The binder covers a mostly helical surface near the target's C-terminus, where nonpolar side chains lie among arginines and glutamates, with loops at either end. The target is a bacterial protein annotated as "signal peptide prediction", and the binder is a nanobody, numbered sequentially rather than by an antibody scheme. All structures, and all judgments of whether binding rises, falls or holds, are computed rather than measured.

Target sequence: MTHWRAIVRLLWASPCSAVGIVLAGVPLLAGGRARWSSGALEVTYRESEADCGRLARKLAFRGIVFGHVILAVTRSELLSIGPHERVHVRQYERWGPLFFFAYGASSIWQLLRGRSAYWDNHFEIEARARSAEACR

Starting nanobody: QVQLVESGGGLVQAGGSLRLSCTASGRPGSIYQMAWFRQAPGKEREFLATVSLSGGITYYMDSVKGRFTISRDKGKNTVYLQMDSLKPEDTAVYYCTALGKDGYYRFYWGQGTQVTVSS

The predicted pose of the binder on its target:
């Protein structure tokens, strides 16, 4: 049984997950939904872009992860970006609260080398490559 | 749409080396990032290594770090996987993947090349 390892990962990332839970209040108070799925809490505002106002539609292609909390504007977009965001969940499980600093350090390092803070960030390179597993 | 051509697979004895190559269609610089996966019979597909084509930044799984080296051909949409100290456990179909600069979130996949390591 490996349930205790899952508990340790949850506890290690829990300070980051707490941030995600607090921020989840915004979409949830606006009529959104939360669902626990495959080891992460998925929080969405609406089911699709058609159910969103103009501002929310502009944001619908964005997701963000804090620990084990995945925030997305729509459920339909979450299905598209989910594999990428779940790699970040695993990175939070590995790095815990240190992930914020590690991510920032990677972005700063790439900027100092004349590269993109986002595109060339080591954690984003990993997430893009590993998320291809879900596309076959 | 991006098309990928893998080559370099084959039969090799344990302890040997093999170099895989993969070229993605399109203009030089039209690909953000390329990666290698493998799939052994009866097992799930496994990520191995990736490289960004613009910056040459690499990431490896621990299982192959030190034995496998991913590299890119600067100015082309081509990557290589140098596989050293091969073991029978490395026997699998090896797949190349690419992320194009066309703004889609999907990866393009090659047909795969067989690598067989005999004792």
């Amino acid at each position: 049984m490996t349930h205790w390892r899952a508990i340790v990962r949850l506890l290690w990332a829990s300070p980051c997950s707490a941030v995600g839970i607090v921020l989840a209040g915004v979409p949830l108070l606006a009529g959104g939904r939360a669902r626990w799925s495959s080891g992460a809490l998925e929080v969405t505002y609406r089911e699709s872009e058609a159910d969103c106002g103009r501002l929310a539609r502009k944001l619908a292609f964005r997701g963000i992860v804090f620990g084990h909390v995945i925030l997305a504007v729509t459920r339909s977009e979450l299905l598209s970006i989910g594999p990428h965001e779940r790699v970040h969940v695993r990175q939070y499980e590995r790095w815990g609260p240190l992930f914020f600093f590690a991510y920032g350090a990677s972005s700063i390092w790439q900027l100092l080398r004349g590269r993109s803070a986002y595109w060339d960030n080591h954690f984003e390179i990993e997430a893009r490559a590993r998320s291809a597993e879900a596309c076959r | 749409q991006v098309q990928l051509v893998e080559s370099g697979g084959g039969l090799v004895q344990a302890g040997g080396s093999l170099r895989l190559s993969c070229t993605a269609s399109g203009r030089p610089g039209s690909i953000y990032q390329m990666a290698w996966f493998r799939q052994a019979p009866g097992k799930e597909r496994e990520f191995l290594a990736t490289v960004s084509l613009s910056g040459g930044i690499t990431y490896y799984m621990d299982s192959v770090k030190g034995r496998f080296t991913i590299s890119r051909d600067k100015g082309k949409n081509t990557v290589y996987l140098q596989m050293d100290s091969l073991k029978p456990e490395d026997t699998a179909v090896y797949y190349c993947t690419a992320l194009g600069k066309d703004g889609y979130y999907r990866f393009y996949w090659g047909q795969g090349t067989q690598v067989t390591v005999s004792s």

Each round mutates the best design so far, the incumbent, and is compared with it. Mutations are always in the binder.

Problem: Would the Q33D, F107Y variant bind the target less well than the starting design?

Solution: No, it is predicted to bind about as well. In CDR1, Q33 hydrogen-bonds to the target's R128 and I125 backbone, whereas D33 forms a salt bridge with R128. In CDR3, Y107 keeps the phenylalanine's contacts with target R128 and A132, reaches S131 and C135, and adds hydrogen bonds. Gains and losses may cancel, and neither mutation is kept.

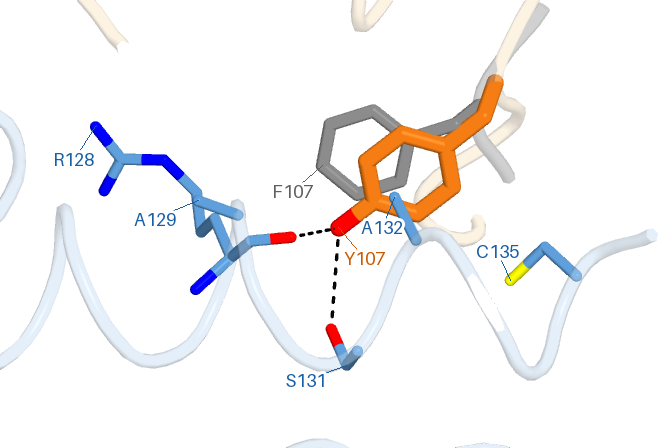
F107Y beside target R128, A129, S131, A132 and C135, with the old side chain gray, the new one orange and target residues blue. Throughout, dashed lines are the polar contacts of just the one model drawn; only those that persist from model to model count as bonds in the text.

Problem: Is binding lost with Y59L and Y104V?

Solution: No, the prediction is a gain. In CDR2, L59 gives up the tyrosine's hydrogen bond to target E126 but still rests against that residue. Position 104, in CDR3, makes no lasting contact either way. The contacts do not explain the gain, and neither mutation can claim it alone. Both enter the incumbent.

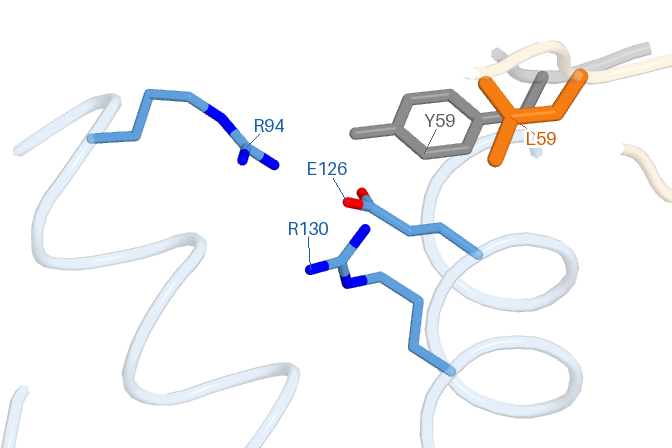
Y59L with target R94, E126 and R130.

Problem: Predict the direction in which I57Y shifts affinity for the target.

Solution: Downward; modelled affinity drops. I57, in CDR2, nestles among the target's Q110, R115, D120, H122 and I125. With tyrosine, no reliable binding arrangement emerges. The ring is probably too bulky for this niche, and isoleucine stays.

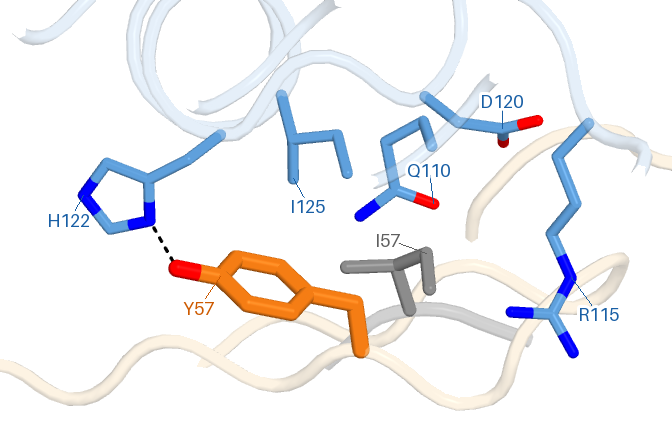
I57Y among target Q110, R115, D120, H122 and I125.

Problem: For binding to the target, is the S52G variant an upgrade or a downgrade?

Solution: A predicted downgrade. S52, in CDR2, hydrogen-bonds to target D120 and lies against I125. Glycine only grazes I125, and the neighboring binder residue S54 also loses its bond to D120. Removing the side chain may loosen the loop, so serine is retained.

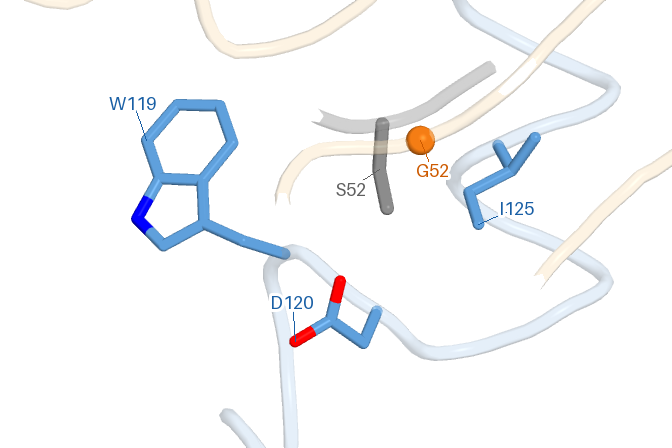
S52G near target W119, D120 and I125.

Problem: Would the Q33R, L99D variant bind less well than the incumbent?

Solution: Yes, far less well in the prediction. Binder Q33 and the CDR3 residue L99 both meet target R128, one by hydrogen bonding and the other by nonpolar contact. The variant cannot be placed with confidence. R33 might repel R128, while D99 would remove a greasy surface, but the effects cannot be separated. Both are dropped.

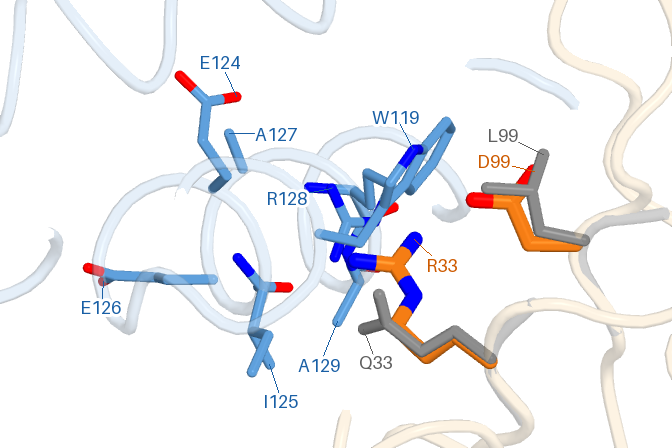
Q33R and L99D laid onto the earlier design's pose, with target W119 and E124 through A129.

Problem: Is binding lost with Q33V?

Solution: Yes, predicted binding declines sharply, and the model finds no convincing complex. Valine cannot reproduce the glutamine's hydrogen bonds to target R128 and the I125 backbone. This single mutation suggests that position 33 needs a suitable polar group, and Q33 remains.

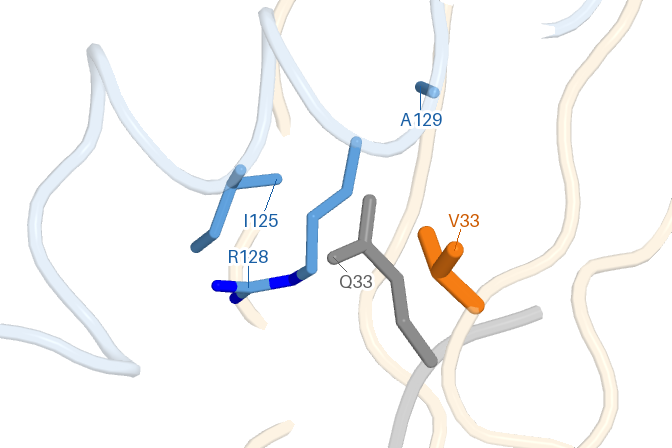
Q33V with target I125, R128 and A129.

Problem: Predict which way T50L and I57E together shift affinity.

Solution: Downward; affinity likely drops steeply. In CDR2, T50 sits against target A129, and I57 occupies the niche beside I125. The variant has no dependable placement. Leucine may crowd A129, and glutamate would bring negative charge near target D120, but either could be responsible. The incumbent stands.

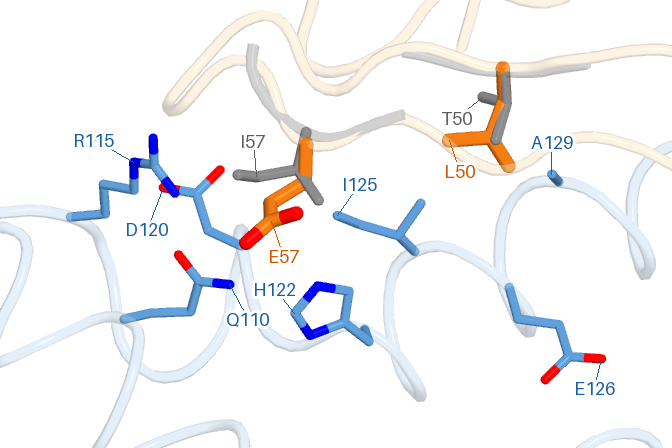
I57E and T50L laid onto the earlier design's pose, with target Q110, R115, D120, H122, I125, E126 and A129.

Problem: Is G55S an upgrade or a downgrade for binding?

Solution: A computed upgrade. The backbone of G55, in CDR2, hydrogen-bonds to target D120, while serine merely brushes D120 and R115. Binder L59 now reaches target H122 and I125, although Q33 and S52 stop nestling against I125 and S52 loses its bond to D120. The loop may settle more favorably, but these mixed changes offer no clear explanation. S55 is carried forward.

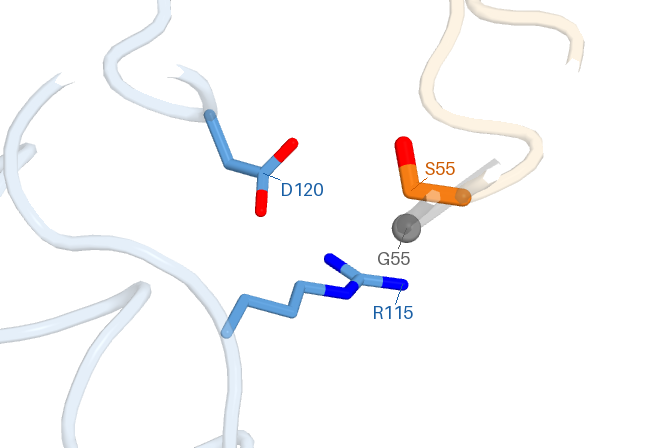
G55S beside target R115 and D120.

Problem: Would the I57L, L59Y variant bind less well than the incumbent?

Solution: Yes, it is expected to bind much less well. L57 keeps contact with target D120 and I125 but loses R115. Y59 regains its hydrogen bond to target E126 while giving up the leucine's contacts with H122 and I125. Poorer nonpolar fit across CDR2 may outweigh that bond, though the blame cannot be divided. Neither mutation is kept.

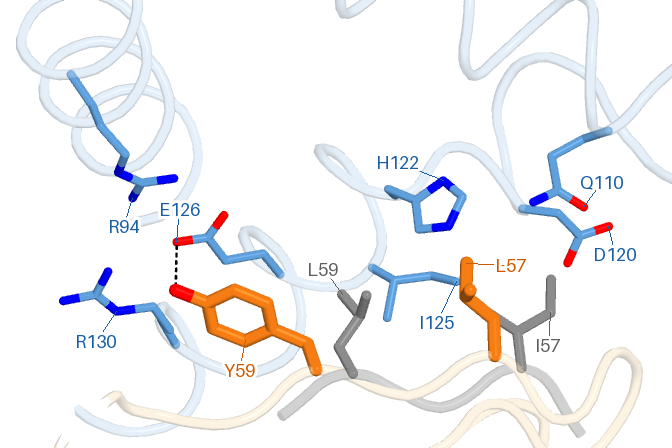
I57L and L59Y with target R94, Q110, D120, H122, I125, E126 and R130.

Problem: Is binding lost with L59Q?

Solution: Yes, modelled binding declines. Leucine lies against target H122, I125 and E126. Glutamine still touches I125 and E126 and hydrogen-bonds to the backbone of H122 and E126, while binder S55 gains a bond to D120. Polar groups must shed water to bind, and these bonds perhaps fail to repay that cost. L59 stays.

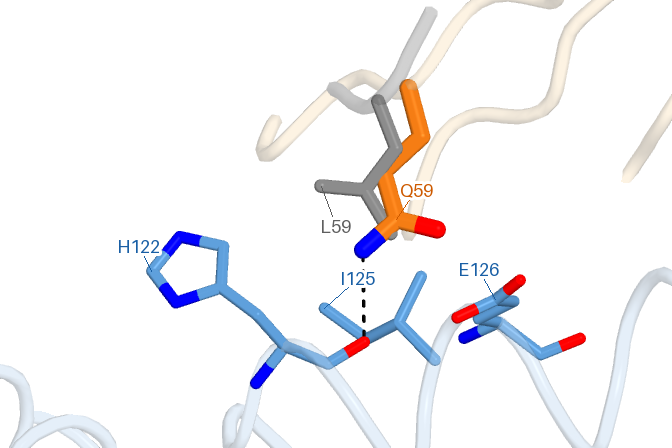
L59Q with target H122, I125 and E126.

Problem: Predict the direction in which A35Y and I57A shift affinity.

Solution: Downward; a large drop is predicted, with no trustworthy arrangement of the complex. A35, in CDR1, only skims target A129, and a tyrosine may not fit there. Alanine at 57 is probably too short to preserve the isoleucine's contacts with target R115, D120 and I125. Either could be harmful, and both are discarded.

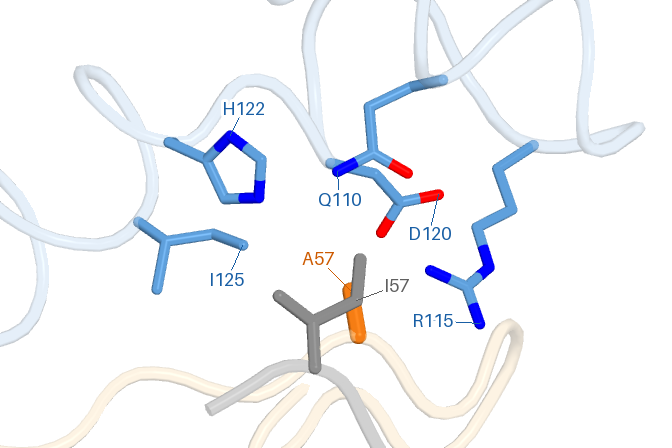
I57A among target Q110, R115, D120, H122 and I125.

Problem: Is the Q33E, L59N variant an upgrade or a downgrade?

Solution: A large predicted downgrade, and its position on the target is uncertain. Glutamate cannot donate the hydrogen bond that Q33 makes to the target's I125 backbone. However, aspartate is tolerated there alongside F107Y, so that loss may not be the cause. Asparagine also replaces the leucine surface facing target H122, I125 and E126 with a polar group. The incumbent is unchanged.

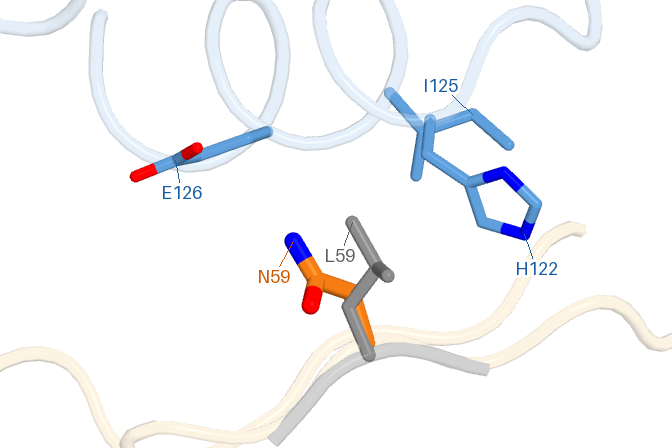
L59N laid onto the earlier design's pose, with target H122, I125 and E126.

Problem: Would the F107D variant bind less well than the incumbent?

Solution: Yes, far less well by computation. F107 spreads across target R128, S131, A132 and C135, whereas aspartate holds no lasting contact. A new backbone hydrogen bond from framework F47 to target E133 does not compensate. Together with the tolerance of tyrosine in round 1, this suggests that the aromatic surface matters. F107 is retained.

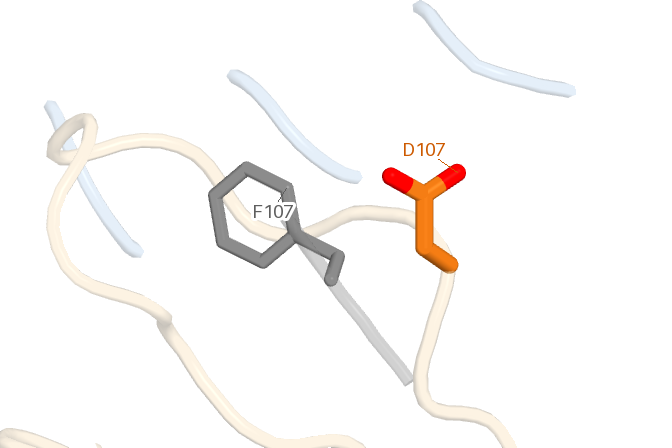
F107D, with the old binder laid onto the new pose and no target residue close enough to be drawn.

Problem: Is binding lost with Y32M and I57V?

Solution: No, predicted binding is gained. M32, in CDR1, rests on target W119 as tyrosine did. V57 keeps R115 and I125 but leaves D120, which now hydrogen-bonds to binder S55. Binder Y105 trades target H84 for W119, while F37 loses A132 and L59 loses I125. A smaller branched residue may let CDR2 seat better, but neither mutation is tested alone. Both join the incumbent.

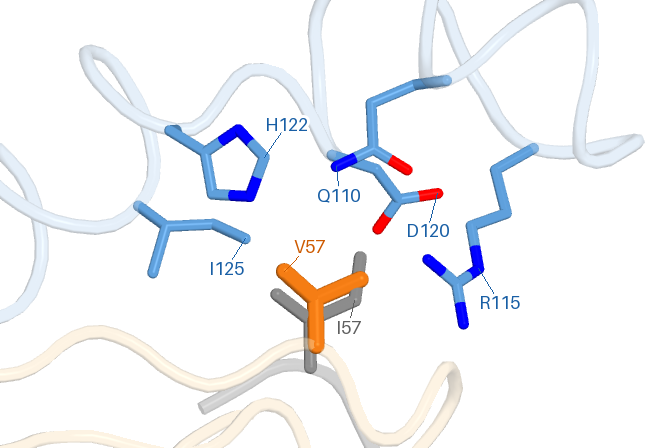
I57V among target Q110, R115, D120, H122 and I125.

Problem: Predict which way P28T and L99W shift affinity.

Solution: Downward; affinity likely falls a long way. Position 28, in CDR1, has no persistent target contact before or after. W99 keeps the leucine's contact with target R128, bonds to its backbone and reaches A129. Yet binder F107 loses R128 and Y105 loses W119, hinting that the large ring displaces its CDR3 neighbors. The pair is dropped.

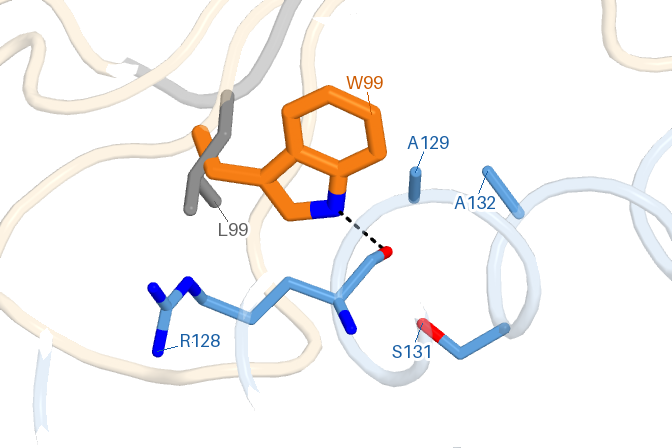
L99W with target R128, A129, S131 and A132.

Problem: Is L99W alone an upgrade or a downgrade?

Solution: A large modelled downgrade, so tryptophan does harm even without P28T. It touches target A129 and A132 as well as R128, but the binder shifts. Again F107 loses R128 and Y105 loses W119, and framework F47 leaves target R130. The extra bulk seems to disrupt more than it adds, and L99 stays.

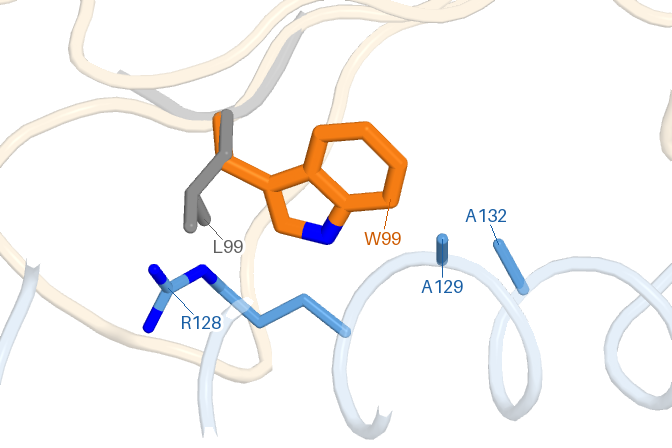
L99W with target R128, A129 and A132, the old binder laid onto the new pose.

Problem: Would the L99W, F107T variant bind less well than the incumbent?

Solution: Yes, predicted binding is far weaker. W99 touches target W119, R128 and A129, but T107 only grazes A132 on the patch that phenylalanine covers. The binder shifts, separating V57 from target R115, L59 from H122 and Y105 from W119. Shrinking this neighbor does not rescue tryptophan, and neither mutation is kept.

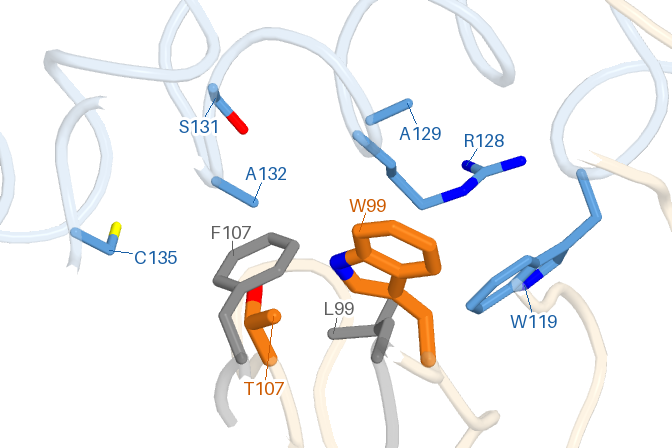
L99W and F107T with target W119, R128, A129, S131, A132 and C135.

The best design overall comes from round 14 and carries Y32M, G55S, I57V, Y59L and Y104V. It is predicted to bind far better than the start, with moderate confidence in its interface.

Final nanobody: QVQLVESGGGLVQAGGSLRLSCTASGRPGSIMQMAWFRQAPGKEREFLATVSLSSGVTLYMDSVKGRFTISRDKGKNTVYLQMDSLKPEDTAVYYCTALGKDGVYRFYWGQGTQVTVSS

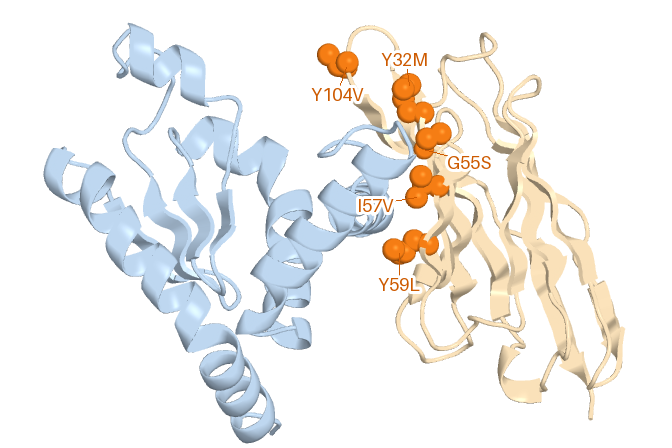
The whole final complex, with the target pale blue, the binder pale orange and side chains that differ from the start as orange spheres.

The predictions favor a binder that surrounds target R128 with polar Q33, medium-sized nonpolar L99 and an aromatic ring at 107, which also covers S131, A132 and C135. In CDR2, they favor a compact branched residue at 57 against target R115 and I125, leucine at 59 against H122 and E126, and serines at 52 and 55 near D120. Binder M32 and Y105 cover target W119. The framework contributes too, though it is not varied here: F47 meets target A129 and R130, W109 meets A132 and R136, and D62 forms a salt bridge with R94.

The clearest things to avoid, on these predictions, are valine at 33, glycine at 52, bulky rings at 57 or 99, glutamine at 59 and aspartate at 107. Added hydrogen bonds alone are a poor guide, since the modelled surface seems to reward side chains that fit without displacing their neighbors.